The target was a bacterial glycoside hydrolase family 9 protein.

Target sequence: SSARRLAMNDSDSAWGSNAGVLNRAMMLLQGYRLTQQRQFLDAAQSQLDYILGRNPLGLSFVTGIGKRTPMHIHHRPSEADGIEAPVPGWLVGGPQPGQQDAKECKVPYPSKRPALSYLDNFCSYSTNEVAINWNAPLVYVSAAIEASTR

Starting minibinder: MTKQEYITELFFEYLEAFDAGPHSASIPNKANAKLMSLVNRVLAMEPGDEFDVEKAKEEIKEVFQQ

Computed backbone of the complex, before any changes:
Amino acid sequence: SSARRLAMNDSDSAWGSNAGVLNRAMMLLQGYRLTQQRQFLDAAQSQLDYILGRNPLGLSFVTGIGKRTPMHIHHRPSEADGIEAPVPGWLVGGPQPGQQDAKECKVPYPSKRPALSYLDNFCSYSTNEVAINWNAPLVYVSAAIEASTR
Amino acid sequence: MTKQEYITELFFEYLEAFDAGPHSASIPNKANAKLMSLVNRVLAMEPGDEFDVEKAKEEIKEVFQQ
């Protein structure tokens, strides 16, 4: 039956650090909606600012949005066919200190410091993967903040 | 305290606890579920009901300590 498939979206292995940042932003926006306390809106804005480049890497984690953006995102390998540069608007997973893919990448990570443990290379599934379930929170947070700030 | 004031205190505790340190990847989902459960409990209050907000704040903190 089709009901046998179980989503892994609540699994720790499915959440990157950037998804955690956006999950926090979503909760803070809910807090703003329910309480009208501007501090929650400001905190949500700060999370979005981090995603878009206000972070130790100075990198927007969203393809095509910002001055420095991911260029070599992790794609599904079975469908590789000479795809051009990433379409804009995709959130990568983000820094992750474990570097589980370091041996496979043949290119070293630039640092083991947690906030800098990110590799813009299609081999890095742990930091540079995209997923549609990560993008929906990004769209929601961006739109909700814009509507709340004009 | 009003329902809005209770909810405000719960969200401030959530924000403070989240900022206090590193967390495993499972903690944000558990913390969100706990917070929404507490918020729903506040929203369901009838006039004259009491809500122990200090106990609720401790419940939020405990999630982040797992």
């Amino acid at each position: 039956s089709s009901a046998r498939r179980l989503a892994m979206n609540d699994s720790d292995s499915a959440w990157g650090s950037n998804a955690g940042v956006l999950n926090r932003a979503m909760m803070l926006l809910q807090g703003y909606r329910l309480t009208q306390q501007r501090q929650f809106l400001d905190a949500a804005q700060s999370q979005l600012d981090y995603i878009l480049g206000r972070n130790p890497l100075g990198l927007s984690f969203v393809t095509g949005i910002g001055k420095r953006t991911p260029m070599h995102i992790h794609h599904r390998p079975s469908e590789a066919d000479g795809i051009e540069a990433p379409v804009p608007g995709w959130l990568v997973g983000g820094p992750q200190p474990g570097q589980q893919d370091a041996k496979e990448c043949k290119v070293p990570y630039p640092s083991k410091r947690p906030a800098l443990s990110y590799l813009d290379n299609f081999c890095s599934y742990s930091t540079n993967e995209v997923a549609i379930n990560w993008n929906a929170p990004l769209v929601y947070v961006s739109a909700a903040i814009e509507a709340s700030t004009r | 305290m009003t329902k809005q004031e209770y909810i405000t205190e719960l969200f401030f505790e959530y924000l403070e606890a989240f900022d206090a340190g590193p967390h495993s990847a499972s903690i944000p989902n558990k913390a969100n579920a706990k917070l929404m459960s507490l918020v729903n409990r506040v929203l369901a209050m009838e006039p004259g009901d009491e809500f122990d907000v200090e106990k609720a704040k401790e419940e939020i903190k405990e999630v982040f300590q797992q």

All structures and effects on binding described here were computed, and none was measured.

## Design 1: L15S+N32T

The binder's Leu15, in its first helix, lay against target Leu28 and Ala43, while Asn32, in its second helix, touched target Met27. With both replaced, predicted affinity was lower than for the starting design. No reliable pose emerged. Serine probably left a nonpolar patch uncovered, although the two mutations were not separated.

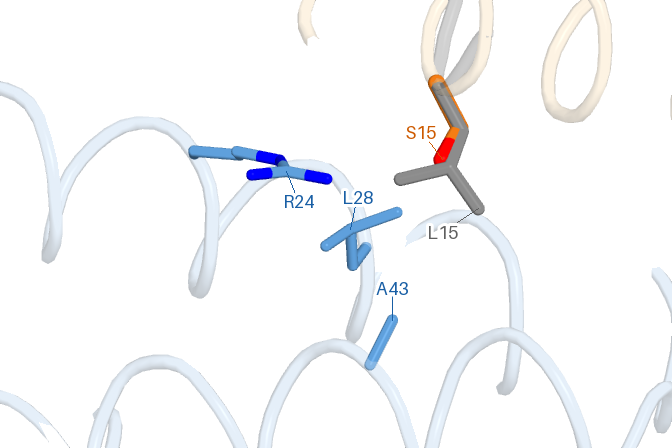
L15S laid onto the earlier pose near target Arg24, Leu28 and Ala43, with the old side chain gray, the new one orange and target residues blue. Here and below, any dashes link polar atoms that lie close in one sampled model; only those that persist from model to model count as bonds in the text.

## Design 2: F11Q

Phe11, in the binder's first helix, rested on target Gln30, Gly31 and Phe40. Glutamine here was expected to reduce affinity, and the binder could not be placed with confidence. A flexible amide was presumably a poor substitute for a flat ring over the surface that glycine leaves open.

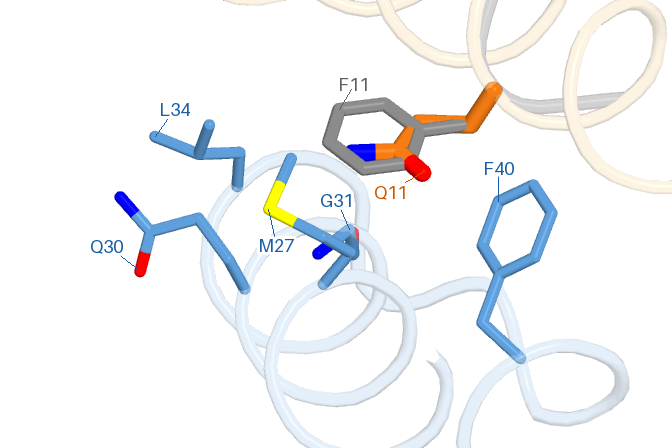
F11Q laid onto the earlier pose, with target Gln30, Gly31 and Phe40.

## Design 3: F11Y+Y14R

This design added a hydroxyl to the binder's Phe11 ring and replaced Tyr14, which contacted target Met27 one helical turn along. It scored below the incumbent, still the starting design. Its pose was uncertain. Arg14 may have brought an unwelcome positive charge near target Arg24, but this pair alone could not assign the cause.

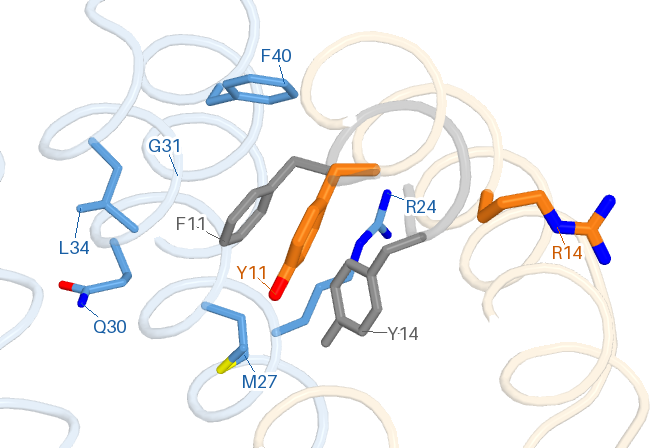
F11Y+Y14R laid onto the earlier pose, with target Arg24, Met27, Gly31 and Phe40.

## Design 4: F11Y

Here only the binder's Phe11, the ring over target Gln30, Gly31 and Phe40, was changed. Predicted affinity was higher, and this design became the incumbent. The pose shifted, with Tyr11 packing against target Met27, Leu28, Gly31 and Phe40 and hydrogen bonding to the backbone of Met27 and Gly31. The ring probably sat more snugly, though the hydroxyl's contribution could not be separated from the shift. The result also implicated Y14R in the preceding loss.

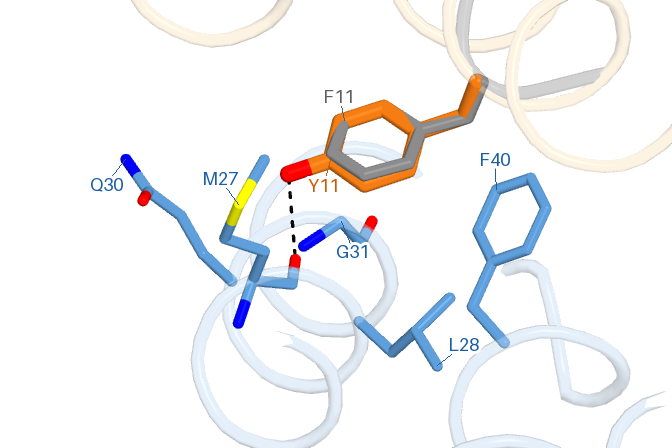
F11Y with the old binder laid onto the new pose, showing target Met27, Leu28, Gly31 and Phe40.

## Design 5: Y11K+P22D

The binder's Tyr11 covered the target surface from Met27 to Phe40, whereas Pro22, in a binder loop, had no lasting contact. The pair was expected to reduce affinity sharply. No dependable pose remained. Putting a charged lysine into a largely nonpolar site was the likelier cause, though losing proline could also have loosened the loop.

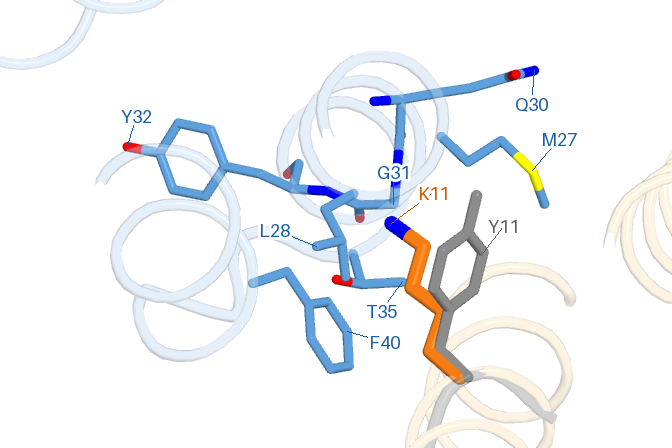
Y11K laid onto the earlier pose, with target Met27, Leu28, Gly31 and Phe40.

## Design 6: F12K+N32E

Binder Phe12 leaned on target Gln39 and Phe40, and binder Asn32 on target Met27. The design scored above the incumbent, and both mutations were carried forward. Lys12 kept the same partners, plausibly through its long aliphatic stem. Glu32 touched target Met27 and Arg24 and formed a salt bridge with the latter, while binder Phe18 gained contact with target Leu6. The charge pair offered a likely explanation, but neither mutation was tested alone.

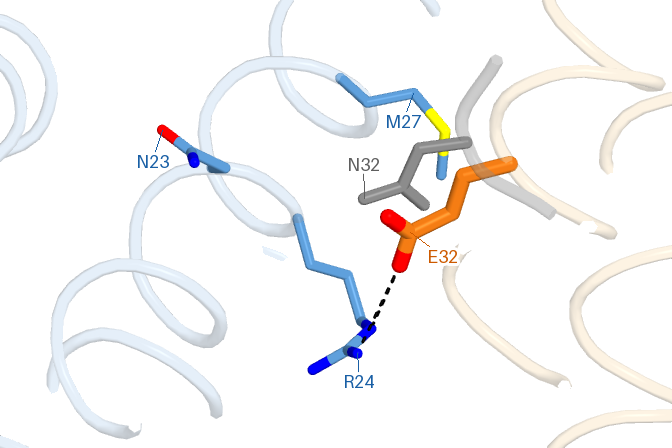
N32E beside target Asn23, Arg24 and Met27.

## Design 7: Y14E+E32L

Both binder positions engaged target Arg24 and Met27: Tyr14 hydrogen bonded to the arginine, Glu32 paired with its charge, and each lay against the methionine. Predicted affinity was much lower. The complex had no trustworthy arrangement. Leucine could not form the salt bridge, and moving the acid to position 14 apparently did not make up for that and the lost ring.

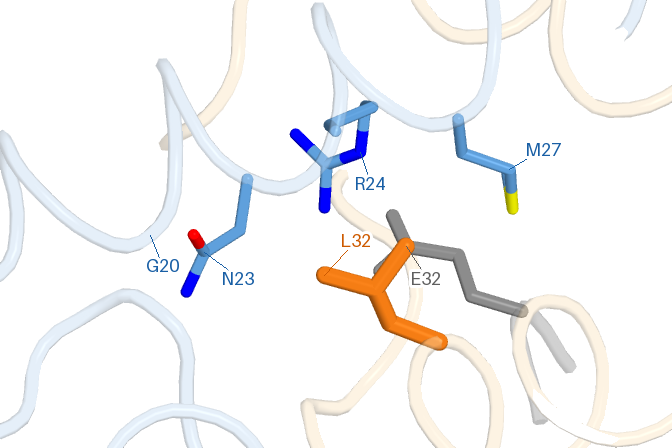
E32L beside target Asn23, Arg24 and Met27.

## Design 8: F18Q

Phe18, late in the binder's first helix, packed against target Leu6 and Arg24. The glutamine variant scored below the incumbent. Gln18 made a hydrogen bond to target Arg5 through its backbone but lost the ring's packing, suggesting that a broad nonpolar side chain suited this spot better.

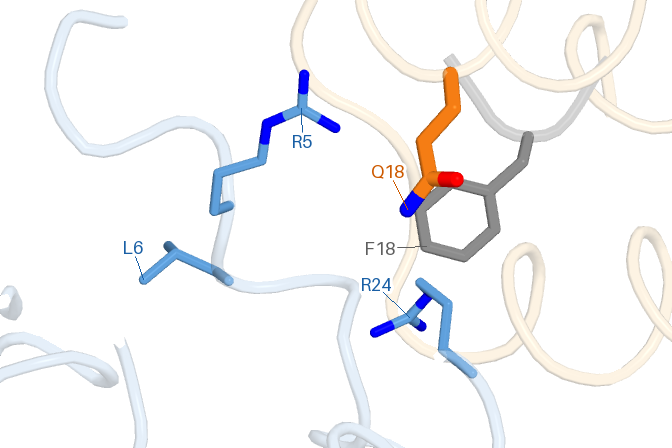
F18Q among target Arg5, Leu6 and Arg24.

## Design 9: T8D

Thr8, in the binder's first helix, touched Gln37 in a target loop. Aspartate was expected to reduce affinity greatly, and it left the pose unresolved. One modest contact hardly explained so large an effect. A carboxylate near target Phe40 may have been costly to shield from water.

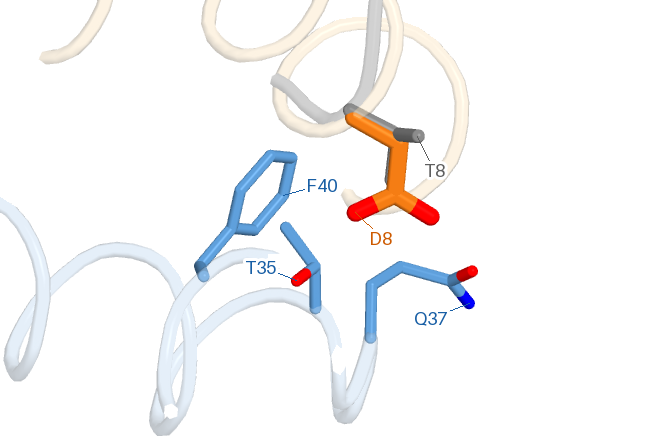
T8D laid onto the earlier pose, with target Thr35, Gln37 and Phe40.

## Design 10: Y11I+L43M

Binder Tyr11 spanned target Met27, Leu28, Gly31 and Phe40, and Leu43, in the binder's second helix, met target Leu34. This design scored far below the incumbent. Ile11 reached only Gly31 and Phe40, without hydrogen bonds, and Met43 had no consistent partner.

The binder also moved. Its Lys12 left target Gln39 and Phe40, and its Leu15 left Phe40. New links from binder Thr8 to target Gln37, Phe18 to Gly20 and Asp19 to Arg24 evidently did not compensate. Branched isoleucine probably could not fill the ring's place, though L43M may have contributed.

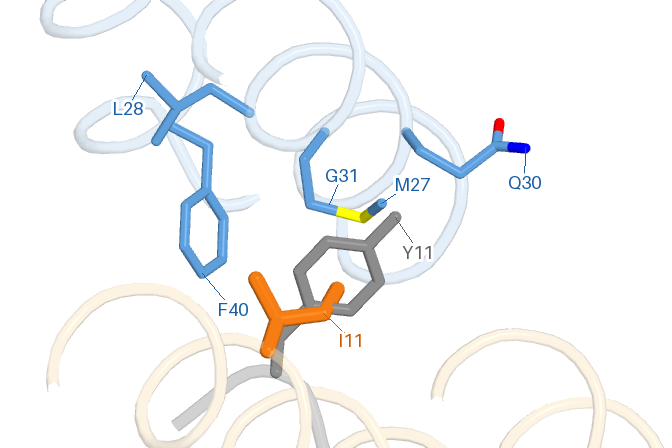
Y11I with target Met27, Leu28, Gly31 and Phe40.

## Design 11: A17N+P28L

Ala17, in the binder's first helix, had no persistent target contact, and Pro28, in its second, only grazed target Arg24. Together the mutations were expected to enhance affinity, making this the new incumbent. Asn17 still had no regular partner, Leu28 of the binder brushed target Leu6 and Arg24, and binder Phe18 picked up target Ser2. These small changes did not clearly explain the gain. Removing a helical proline may have helped the binder settle.

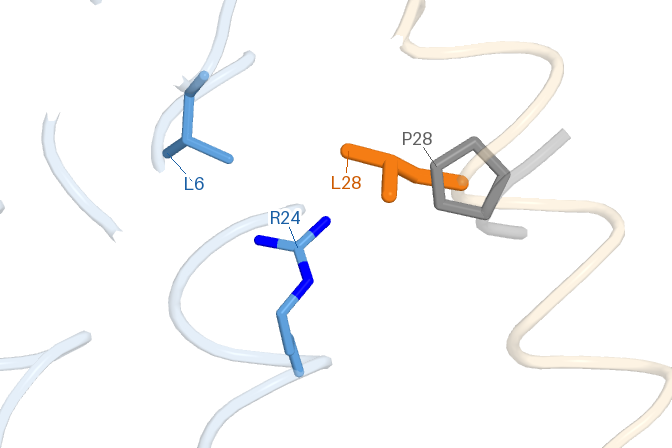
P28L near target Leu6 and Arg24.

## Design 12: I7N+Y11V

The binder's Ile7 sat on target Leu34 and Thr35, one turn before Tyr11 and its site over target Gly31. Predicted affinity was far lower for the double mutant, which had no credible pose. Polar asparagine and short valine probably both weakened the same nonpolar strip, in unknown proportions.

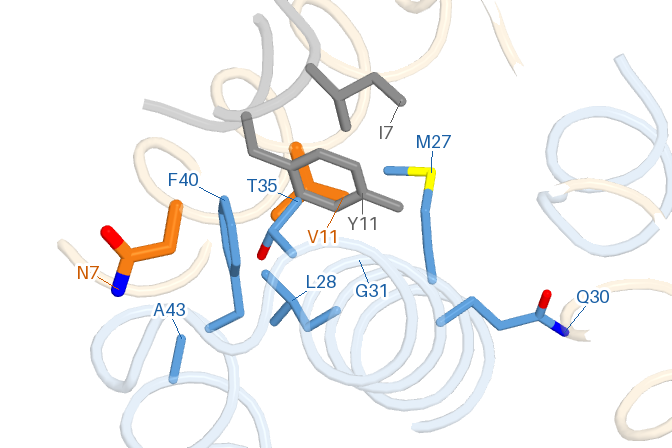
I7N+Y11V with target Met27, Gly31, Thr35 and Phe40.

## Design 13: Y14W+E32Y

Larger aromatic side chains replaced binder Tyr14 and Glu32, which both bonded to target Arg24 and packed against target Met27. The result scored well below the incumbent. Its placement on the target was unreliable. The salt bridge and Tyr14's hydroxyl were necessarily gone, and two bulky rings may have crowded the site.

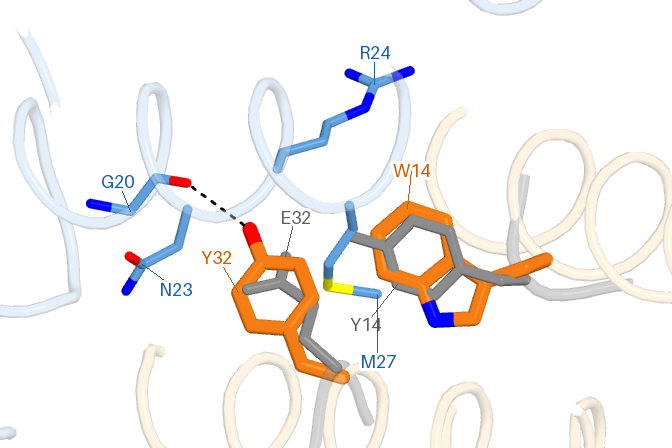
Y14W+E32Y around target Asn23, Arg24 and Met27.

## Design 14: D19E+A25I

Asp19, near the end of the binder's first helix, touched and hydrogen bonded to target Ser2. Binder Ala25, early in the second helix, skimmed target Ala7, Met8 and Asp12. Predicted affinity was about the same, so the incumbent stayed. Glu19 only glanced off target Arg5, while Ile25 packed against target Ala14. Either these peripheral contacts mattered little or the changes offset each other.

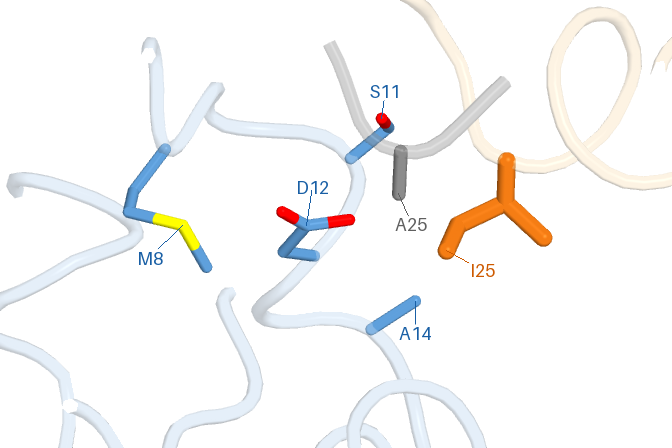
A25I near target Met8, Asp12 and Ala14.

## Design 15: Y11F+H23Y

This design removed the hydroxyl by which binder Tyr11 bonded to the target backbone at Met27 and Gly31. It also changed the binder's loop residue His23, in faint contact with target Ala7 and Met8. It scored level with the incumbent and was not adopted.

Phe11 kept all of tyrosine's packing partners, Tyr23 added a light touch on target Asn9, and binder Phe18 and Asp19 no longer packed against target Ser2. In this background the ring seemed more important than its hydroxyl, unless H23Y masked a loss.

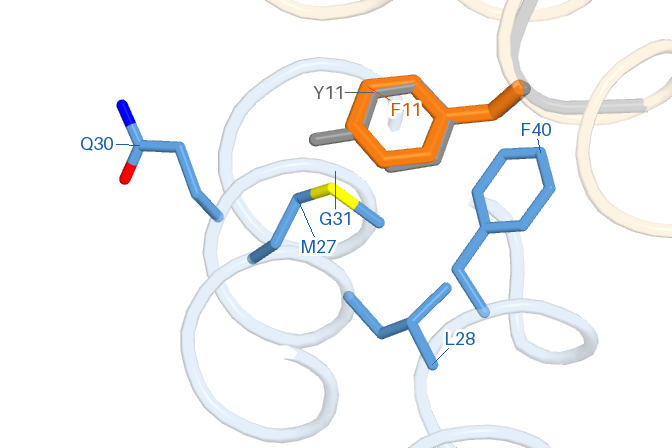
Y11F with target Met27, Leu28, Gly31 and Phe40.

## Design 16: Q4A

Gln4, near the start of the binder's first helix, hydrogen bonded to the backbone of target Leu34. Alanine was expected to leave affinity essentially unchanged, and the incumbent was retained. Ala4 just reached target Leu34 and Thr35, and binder Asp19 stopped packing against target Ser2. A hydrogen bond at the rim, where water competes, was probably worth little.

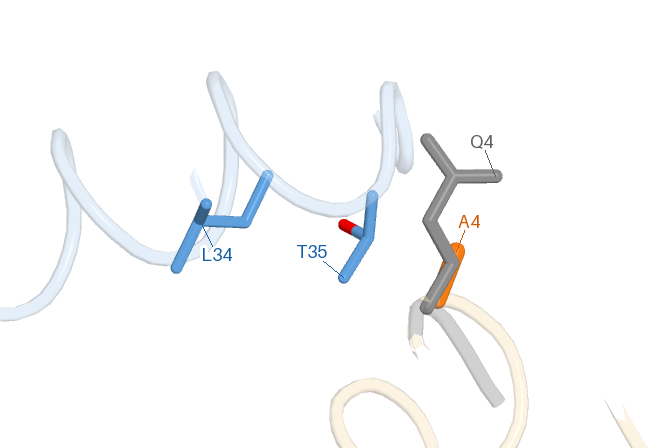
Q4A beside target Leu34 and Thr35.

## Design 17: Y11G+S24G

Glycines replaced the binder's Tyr11, with its packing and backbone bonds around target Gly31, and loop residue Ser24, which lightly met target Ala7, Met8 and Asn9. Predicted affinity was drastically lower. No convincing pose was found. Gly11 would have emptied the ring's site and could have destabilized the helix, while the share due to S24G was unknown.

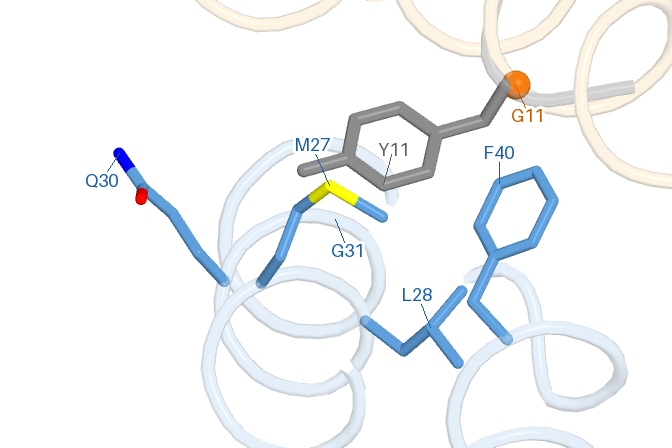
Y11G laid onto the earlier pose, with target Met27, Leu28, Gly31 and Phe40.

## Design 18: Y11L+P22F

Leucine took the place of the binder's Tyr11 ring between target Met27 and Phe40, and phenylalanine replaced binder Pro22, now marginally touching target Arg5 and Ala7. The combination was expected to reduce affinity substantially. The docking geometry was again uncertain. As with isoleucine and valine, hydrophobicity without a flat ring seemed insufficient at position 11, although each had been accompanied by a second mutation.

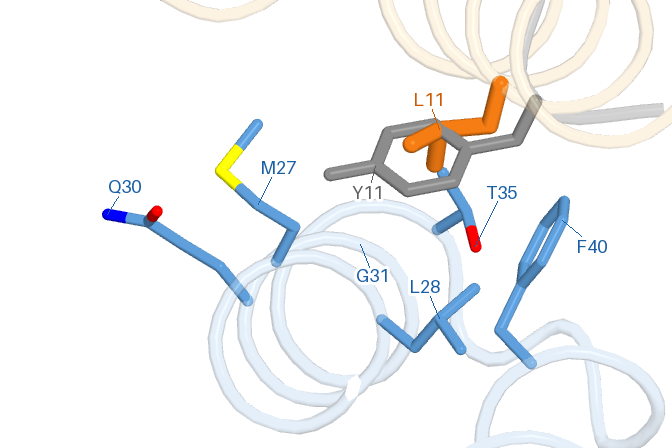
Y11L with target Met27, Leu28, Gly31 and Phe40.

## Design 19: A25F

Binder Ala25 made only fleeting contact with target Ala7, Met8 and Asp12. With phenylalanine there, the design scored about even with the incumbent, which stayed in place. Phe25 lay against target Asp12 and Ser17, while binder Phe18 and Asp19 lost their packing on target Ser2. Extra bulk at this polar edge apparently just traded one minor contact for another.

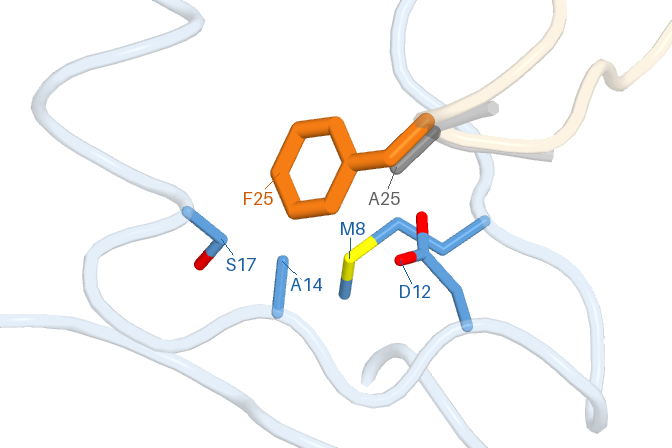
A25F near target Met8, Asp12, Ala14 and Ser17.

## The resulting design

Design 11 was the best overall, carrying F11Y+F12K+A17N+P28L+N32E. Its predicted affinity was far higher than the starting design's, and its interface was modelled with confidence.

Final sequence: MTKQEYITELYKEYLENFDAGPHSASILNKAEAKLMSLVNRVLAMEPGDEFDVEKAKEEIKEVFQQ

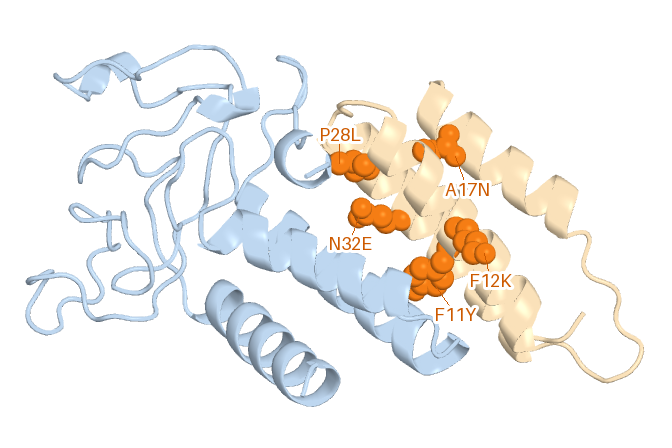
The whole final complex, with the target pale blue, the binder pale orange and side chains that differ from the start as orange spheres.

## What the predictions favored

The predictions favored a binder helix laid across the target's mostly nonpolar, helical surface of Met27, Leu28, Gly31, Leu34 and Phe40. At its center, binder position 11 needed an aromatic ring: tyrosine, or phenylalanine in the later background. Every design with a polar, charged, aliphatic or absent side chain there scored lower.

Around that ring, the best design kept binder Ile7 on target Leu34 and Thr35, uncharged Thr8 on Phe40, and Leu15 on Leu28, Phe40 and Ala43. Lysine was accommodated at binder position 12. From the second helix, binder Leu35 and Met36 covered target Met27, and Leu43 covered Leu34. Support for these hydrophobic residues came from contacts and paired mutations only.

Target Arg24 was the other focus, best served by binder Glu32 for a salt bridge, Tyr14 for a hydrogen bond and Phe18 for packing. Binder Asn17 and Leu28 helped as a pair for unclear reasons, while changes at positions 4, 19, 23 and 25 made little net difference. The predictions argued against losing the rings at binder positions 11 and 18, placing aspartate at 8 or arginine at 14, and giving up Tyr14 and Glu32 together.